Interviewer: The starting design is a nanobody with this sequence: EVQLVESGGGVVQPGGSLRLSCAASGFISNRHVSYWYRQAAGIERELIARININGRAYYVDSVKGRFTISRDNSENTMYLQMNSLRAEDTGLYYCAKVTLGPPGRILEIWGQGTLVTVSS

Its target is a DUF982 domain-containing protein: MNTPWTKPVVISIGDPPVETAIETTQGAAWAMIEDWPVEDGTALDRALTVCAAVDAGKSKPEDARKAFVEAAKEAHILVRA

A model of the two together, with the target as the first chain:
């Protein structure tokens, strides 16, 4: 289920970096798997685990949003939450 | 249902080496992040290494310089080379993947674990 979050999370990703609004658990997982620029920490792993838990119906979409914000902070790409 | 199967665990002396393997029982999309975790008795399972879609690796400080994660994309197999093993490396070692499996899905897949014992 790909329910939009109550508020998007804007991150700077890509080469060259572009501000990108992430609105869903699936969008967050895609960014973290396909396009994540800095992978020096464990907040990334937690966020991916939570995204998978949301997909399985074991966590709320907003839980993935919160974890994704922490991963974006860890990677120093958070623009606005 | 796809499963991950670890192998290569065993008993070694301190300073020894082991190579762990993690094979998938079926097809997994190449769009994934892969992990090695370990769990010692009485301790929460801990991340020790990660390899991303581009082959870039991350290691926690306690294994950096001693462990190397790698993969063979043609065989859908992941490895953990463990050198300079210490008693504190003893534990159950799991592989895991988070994959963008079928379209619209995000799947977390775990292996059953392989035991590594480092004892003098």
């Amino acid at each position: 289920m790909n329910t939009p979050w109550t508020k998007p999370v804007v991150i700077s990703i890509g080469d060259p970096p572009v501000e990108t609004a992430i609105e869903t658990t699936q969008g967050a997982a895609w960014a973290m798997i396909e396009d994540w620029p800095v992978e020096d920490g464990t907040a990334l792993d937690r966020a991916l685990t939570v995204c998978a838990a949301v997909d399985a119906g074991k966590s709320k979409p907003e839980d993935a949003r919160k974890a994704f914000v922490e991963a974006a902070k860890e990677a120093h790409i958070l623009v606005r939450a | 249902e796809v499963q991950l199967v670890e192998s290569g665990g065993g008993v070694v002396q301190p300073g020894g080496s082991l190579r762990l393997s993690c094979a998938a029982s079926g097809f997994i999309s190449n769009r994934h992040v892969s992990y090695w975790y370990r769990q010692a008795a009485g301790i929460e399972r801990e991340l020790i290494a990660r390899i991303n879609i581009n082959g870039r690796a991350y290691y926690v400080d306690s294994v950096k310089g001693r462990f190397t994660i790698s993969r063979d994309n043609s065989e859908n197999t992941m490895y953990l080379q463990m050198n300079s093993l210490r008693a504190e490396d003893t534990g159950l070692y799991y592989c895991a993947k988070v994959t963008l499996g079928p379209p619209g899905r995000i799947l977390e897949i775990w292996g059953q674990g392989t035991l590594v014992t480092v004892s003098s």

How does the nanobody sit?

Designer: Its CDR3 lies against the target's helices, with Ile106 among target Thr25, Gln26, Ala29, Cys51, Ala52 and Asp55, and Leu100 against target Ala29, Trp30 and Ile33. CDR2 meets the acidic target loop from Glu39 to Gly41. Binder Arg31, Arg50 and Arg105 form salt bridges with target Glu34, Asp45 and Asp55, respectively. Numbering runs sequentially along each chain, without an antibody scheme. All structures and outcomes here are computed, and none has been tested experimentally.

Interviewer: What does Tyr58 to His do in CDR2?

Designer: It is predicted to weaken binding. Tyrosine lies across target Asp40, Gly41 and Thr42, whereas histidine reaches only Asp40. It gains a hydrogen bond there, but those from binder Arg50 to the target's Gly41 backbone and binder Asn52 to target Glu39 disappear. The starting design remains the baseline.

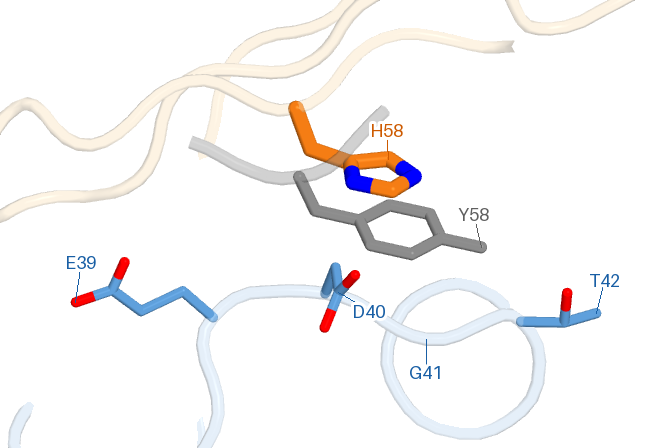
Tyr58 to His beside target Glu39 to Thr42, with the old side chain gray, the new one orange and target residues blue. Dashes in these pictures mark polar contacts in a single prediction; a bond that most other predictions lack is treated as absent in the text.

Interviewer: And Leu100 to Val, in CDR3?

Designer: The modelled interaction gets far weaker, so leucine stays. Valine meets the same target residues, Ala29, Trp30 and Ile33, so the contacts alone don't explain it. Its shorter side chain may fill that hydrophobic patch less well.

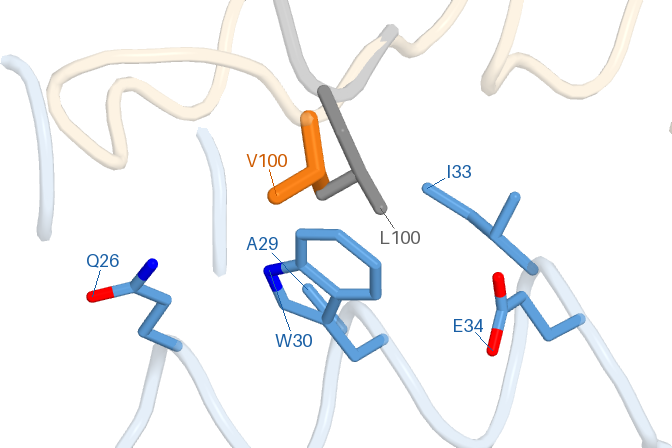
Leu100 to Val beside target Ala29, Trp30 and Ile33.

Interviewer: How does Tyr58 to Asn fare?

Designer: This candidate is predicted to bind worse and is dropped. Like histidine, asparagine keeps target Asp40 but lets go of Gly41 and Thr42, and binder Arg50 again loses its hydrogen bond to Gly41. Tyrosine's broad ring probably helps seat CDR2 on this loop.

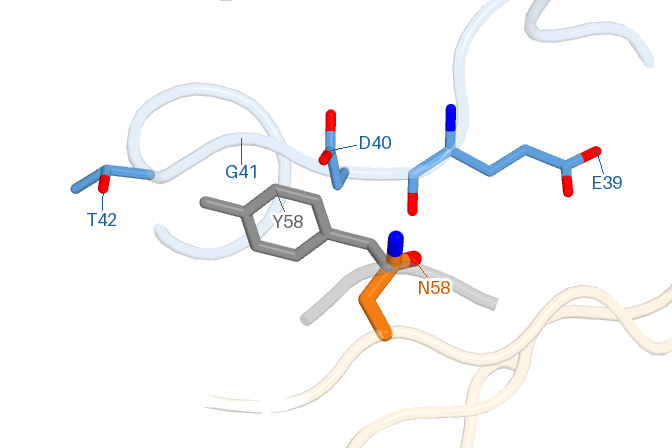
Tyr58 to Asn near target Asp40, Gly41 and Thr42.

Interviewer: Also in CDR2, what about Arg50 to Asn?

Designer: The calculation strongly disfavors it. Arginine pairs with target Asp45, touches Leu44 and hydrogen-bonds to the backbone of Glu39 and Gly41. With asparagine, the nanobody cannot be placed reliably. A short, neutral amide presumably lacks the reach and charge for this acidic site, and arginine remains.

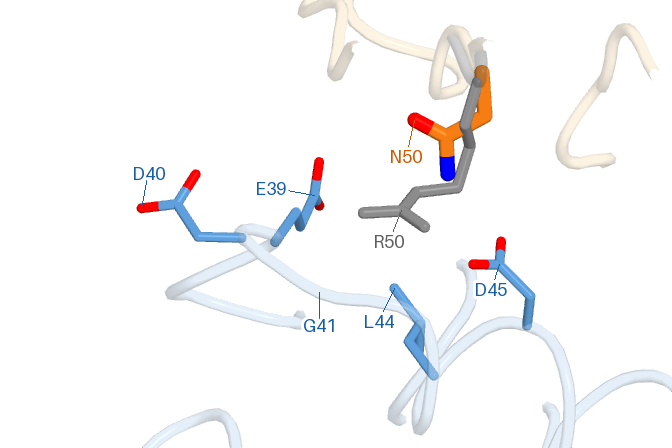
Arg50 to Asn, overlaid on the baseline's pose, with target Glu39, Gly41 and Asp45.

Interviewer: What happens with Arg105 to His in CDR3?

Designer: Predicted binding is about the same, and the baseline stands. The salt bridge to target Asp55 gives way to glancing contact with Gln26 and Asp55, which suggests that this charge pair is dispensable.

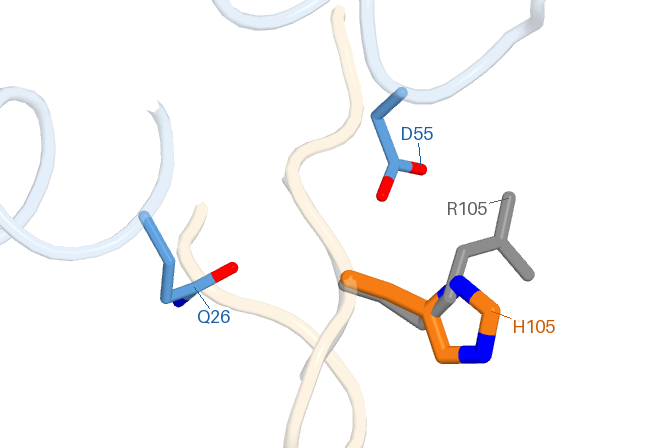
Arg105 to His with target Gln26 and Asp55.

Interviewer: And His32 to Tyr in CDR1?

Designer: The modelled interaction hardly changes, so histidine is kept. Either ring only grazes target Ile33, and the larger one finds nothing more to hold.

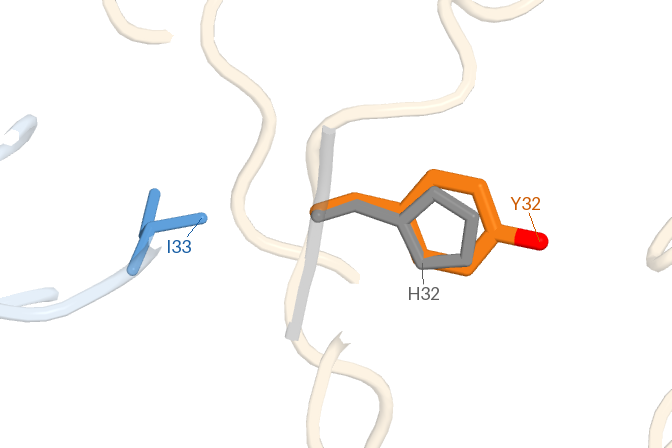
His32 to Tyr beside target Ile33.

Interviewer: What does Ile106 to Leu do in CDR3?

Designer: It is predicted to bind far worse and is discarded. Isoleucine nestles among target Ala29, Cys51, Ala52 and their neighbours, while its backbone hydrogen-bonds to Asp55. The leucine candidate has no dependable binding arrangement. These side chains are equal in size but branch differently, so shape seems to matter here.

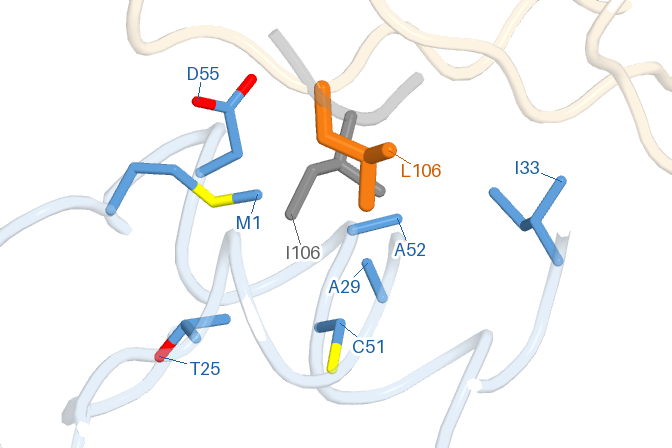
Ile106 to Leu among target Thr25, Ala29, Cys51, Ala52 and Asp55.

Interviewer: How about Asn30 to Asp in CDR1?

Designer: The modelled interaction gets stronger, and Asp30 enters the baseline. Neither the amide nor the negatively charged carboxylate makes lasting contact with the target, so direct contacts don't explain the gain. An effect on the conformation of CDR1 is one possibility.

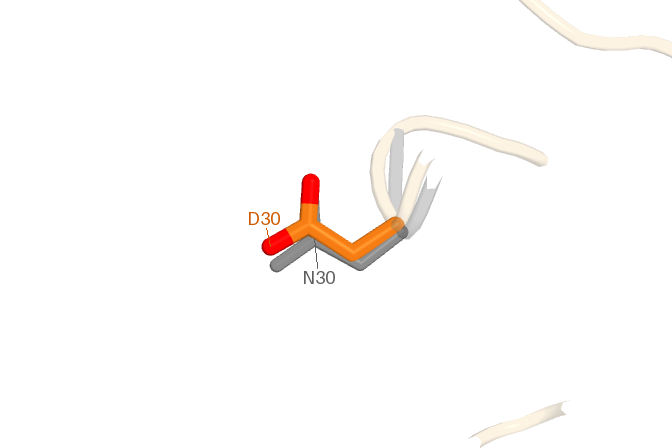
Asn30 to Asp, with no target residue close enough to draw.

Interviewer: On that baseline, what does Ile106 to Thr do?

Designer: It is heavily disfavored by the calculation, so isoleucine stays. Its snug fit against the target's helices is replaced by an uncertain placement of the nanobody. Threonine branches like isoleucine but is smaller and polar. Together with leucine, it suggests that the site needs both the shape and the hydrophobic bulk.

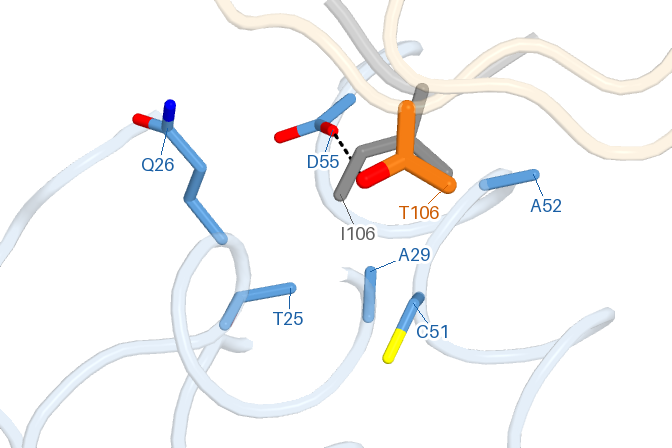
Ile106 to Thr among target Thr25, Ala29, Cys51, Ala52 and Asp55.

Interviewer: And nearby, Gly104 to Thr?

Designer: Predicted binding weakens, and glycine remains. Glycine just brushes target Gln26 and Asp55, while threonine rests on Gln26 and adds a backbone hydrogen bond to it. However, binder Ile53 loses the contact it has with target Ile33 in the baseline. Threonine may restrict a turn that glycine takes easily.

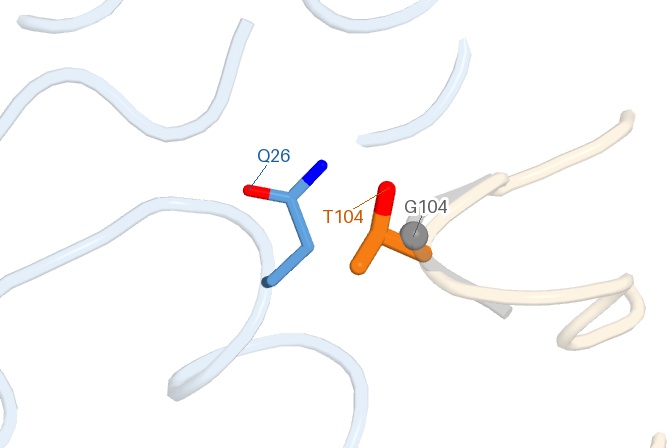
Gly104 to Thr beside target Gln26.

Interviewer: What about Arg105 to Ser?

Designer: That candidate is predicted to bind worse and is set aside. Serine loses the salt bridge and only skims target Asp55. Histidine gives up the same bridge without a clear cost, so side-chain size may count here as well as charge.

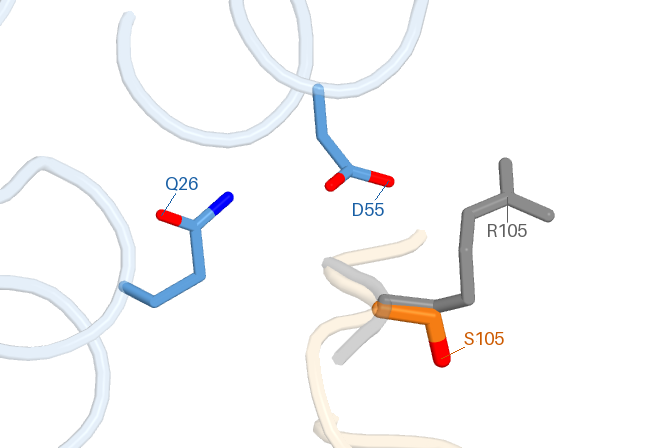
Arg105 to Ser with target Gln26 and Asp55.

Interviewer: How does Leu100 to Tyr turn out?

Designer: The calculation disfavors it. Tyrosine keeps target Trp30 and Ile33 and hydrogen-bonds to Glu34, but leaves Ala29. Binder Tyr37 gains a hydrogen bond to target Asp45, yet binder Arg31 loses its packing against target Trp30 and Glu34, as does binder Ile53 against target Ile33. Leucine stays, apparently fitting better than either the smaller valine or this bulky ring.

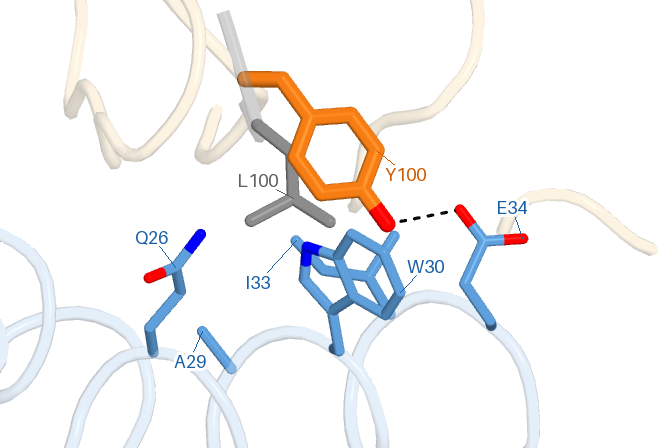
Leu100 to Tyr near target Ala29, Trp30, Ile33 and Glu34.

Interviewer: And Arg31 to His in CDR1?

Designer: It leaves predicted binding essentially level and isn't adopted. Histidine still lies against target Trp30 and Glu34, with a hydrogen bond to Glu34 replacing the salt bridge, though binder Ile53 parts from target Ile33. Packing plus a polar contact may be enough.

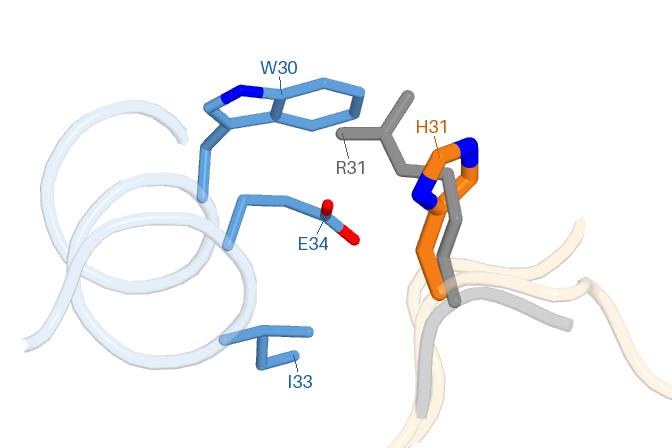
Arg31 to His beside target Trp30, Ile33 and Glu34.

Interviewer: Staying in CDR1, what does Tyr35 to Ala do?

Designer: The modelled interaction becomes much weaker, so tyrosine is retained. It presses against target Asp45 and hydrogen-bonds to it, while alanine scarcely reaches. Binder Asn52 also loses its hold on target Glu39. A new backbone hydrogen bond from binder Gly104 to target Gln26 evidently doesn't compensate.

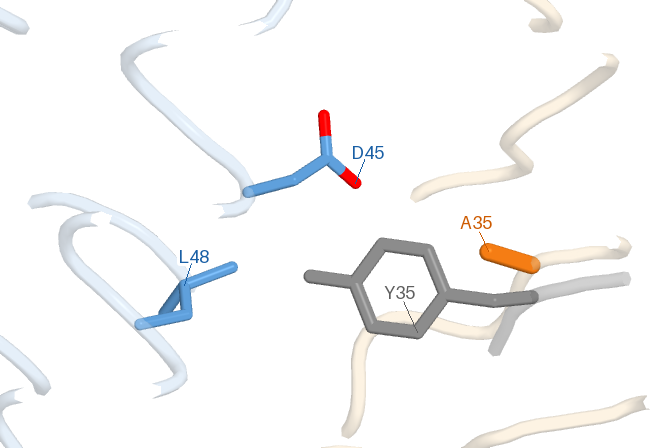
Tyr35 to Ala with target Asp45 and Leu48.

Interviewer: What about Val98 to Ile in CDR3?

Designer: It is predicted to strengthen binding, and Ile98 joins Asp30 in the baseline. Both valine and isoleucine sit against target Leu48, and the extra carbon may improve that hydrophobic fit. The gain comes even though binder Ile53 stops packing against target Ile33 and Glu34, and binder Glu108 against target Thr49.

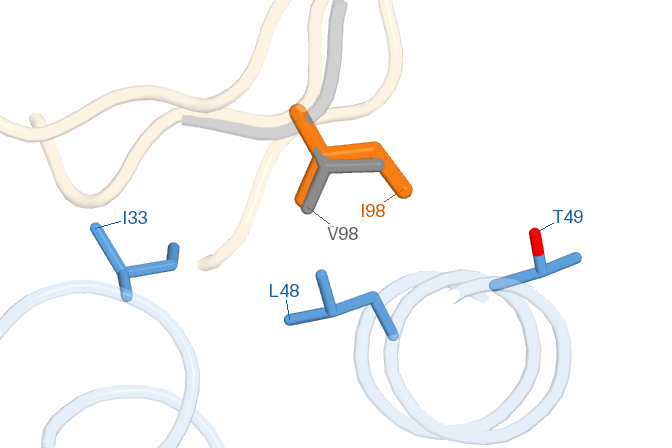
Val98 to Ile near target Ile33, Leu48 and Thr49.

Interviewer: How does Tyr58 to Lys fare?

Designer: It is predicted to bind far worse, so tyrosine stays. Lysine keeps target Asp40 but loses Gly41 and Thr42. Despite new contacts elsewhere, binder Arg50 and Asn52 lose their hydrogen bonds to target Gly41 and Glu39, respectively, and binder Tyr35 loses its packing against target Asp45. Even beside an acidic loop, positive charge seems no substitute for tyrosine's coverage.

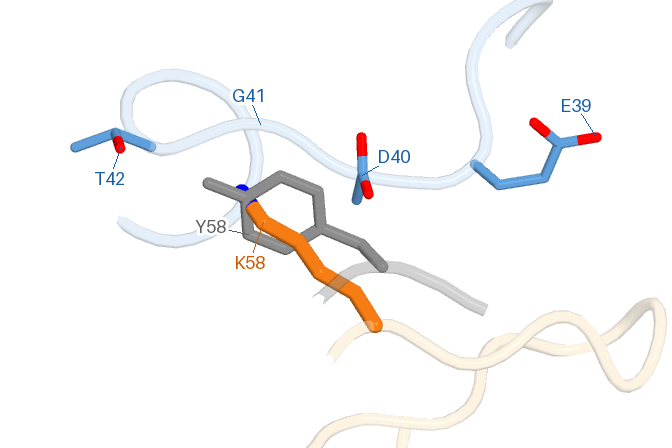
Tyr58 to Lys near target Asp40, Gly41 and Thr42.

Interviewer: And His32 to Asn?

Designer: The calculation shows no real preference, and the baseline is unchanged. Asparagine, like histidine and tyrosine, makes only faint contact with target Ile33, so this position appears peripheral.

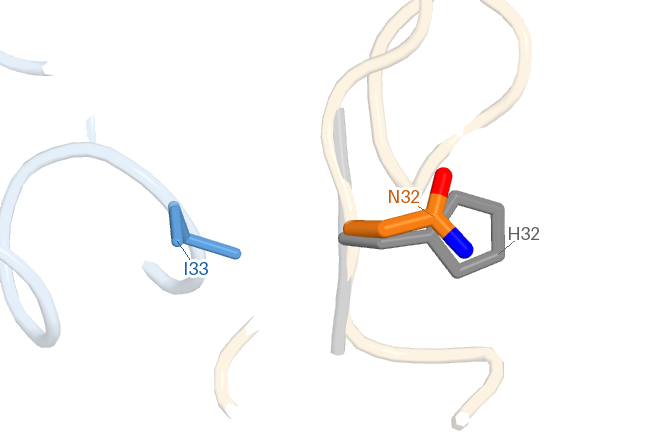
His32 to Asn beside target Ile33.

Interviewer: What does Gly101 to Glu do in CDR3?

Designer: It is favored by the calculation and carried forward. Neither residue touches the target consistently. Elsewhere, binder Val33 leaves target Leu48, and binder Arg56 loses a salt bridge to target Glu39 and a hydrogen bond to the target's Trp36 backbone. The contacts don't explain the gain, though replacing glycine might steady the loop.

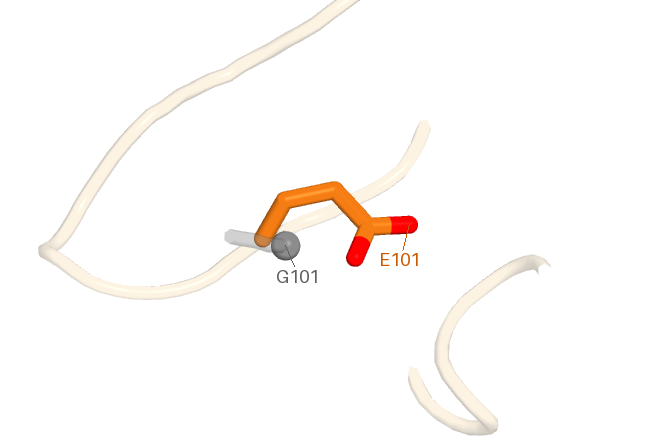
Gly101 to Glu, with no target residue near enough to show.

Interviewer: Which design comes out best overall?

Designer: The one combining Asn30 to Asp, Val98 to Ile and Gly101 to Glu. It is predicted to bind far better than the start, with a confidently modelled interface. Its sequence is: EVQLVESGGGVVQPGGSLRLSCAASGFISDRHVSYWYRQAAGIERELIARININGRAYYVDSVKGRFTISRDNSENTMYLQMNSLRAEDTGLYYCAKITLEPPGRILEIWGQGTLVTVSS

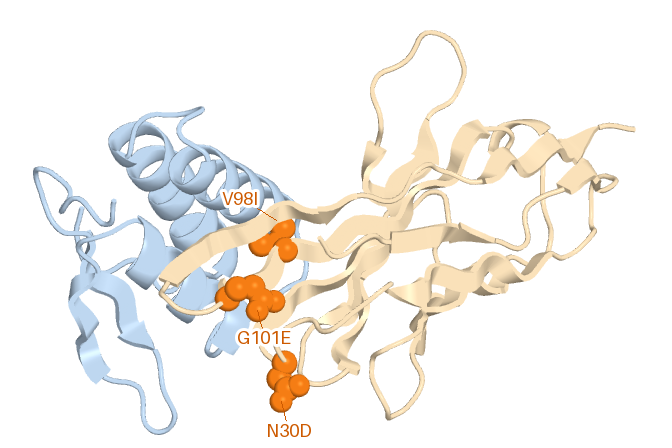
The final complex, with the target pale blue, the binder pale orange and side chains that differ from the start as orange spheres.

Interviewer: So what does this target want from a binder?

Designer: Against its helices, the predictions favor closely fitted aliphatic side chains: isoleucine at binder position 106, leucine at 100 and isoleucine at 98. Around its acidic loop and Asp45, they favor the binder's long, positive Arg50, with Tyr35 hydrogen-bonding to target Asp45 and Tyr58 spanning target Asp40 to Thr42. They also favor acidic residues at binder positions 30 and 101, for reasons the contacts leave open.

Binder position 32 tolerates tyrosine or asparagine, and 31 and 105 accept histidine. The predictions argue against shortening binder Arg50 or Tyr35, reshaping Ile106 or Leu100, replacing Tyr58, or putting threonine at 104 or serine at 105. They also discourage gaining a hydrogen bond at the cost of existing packing.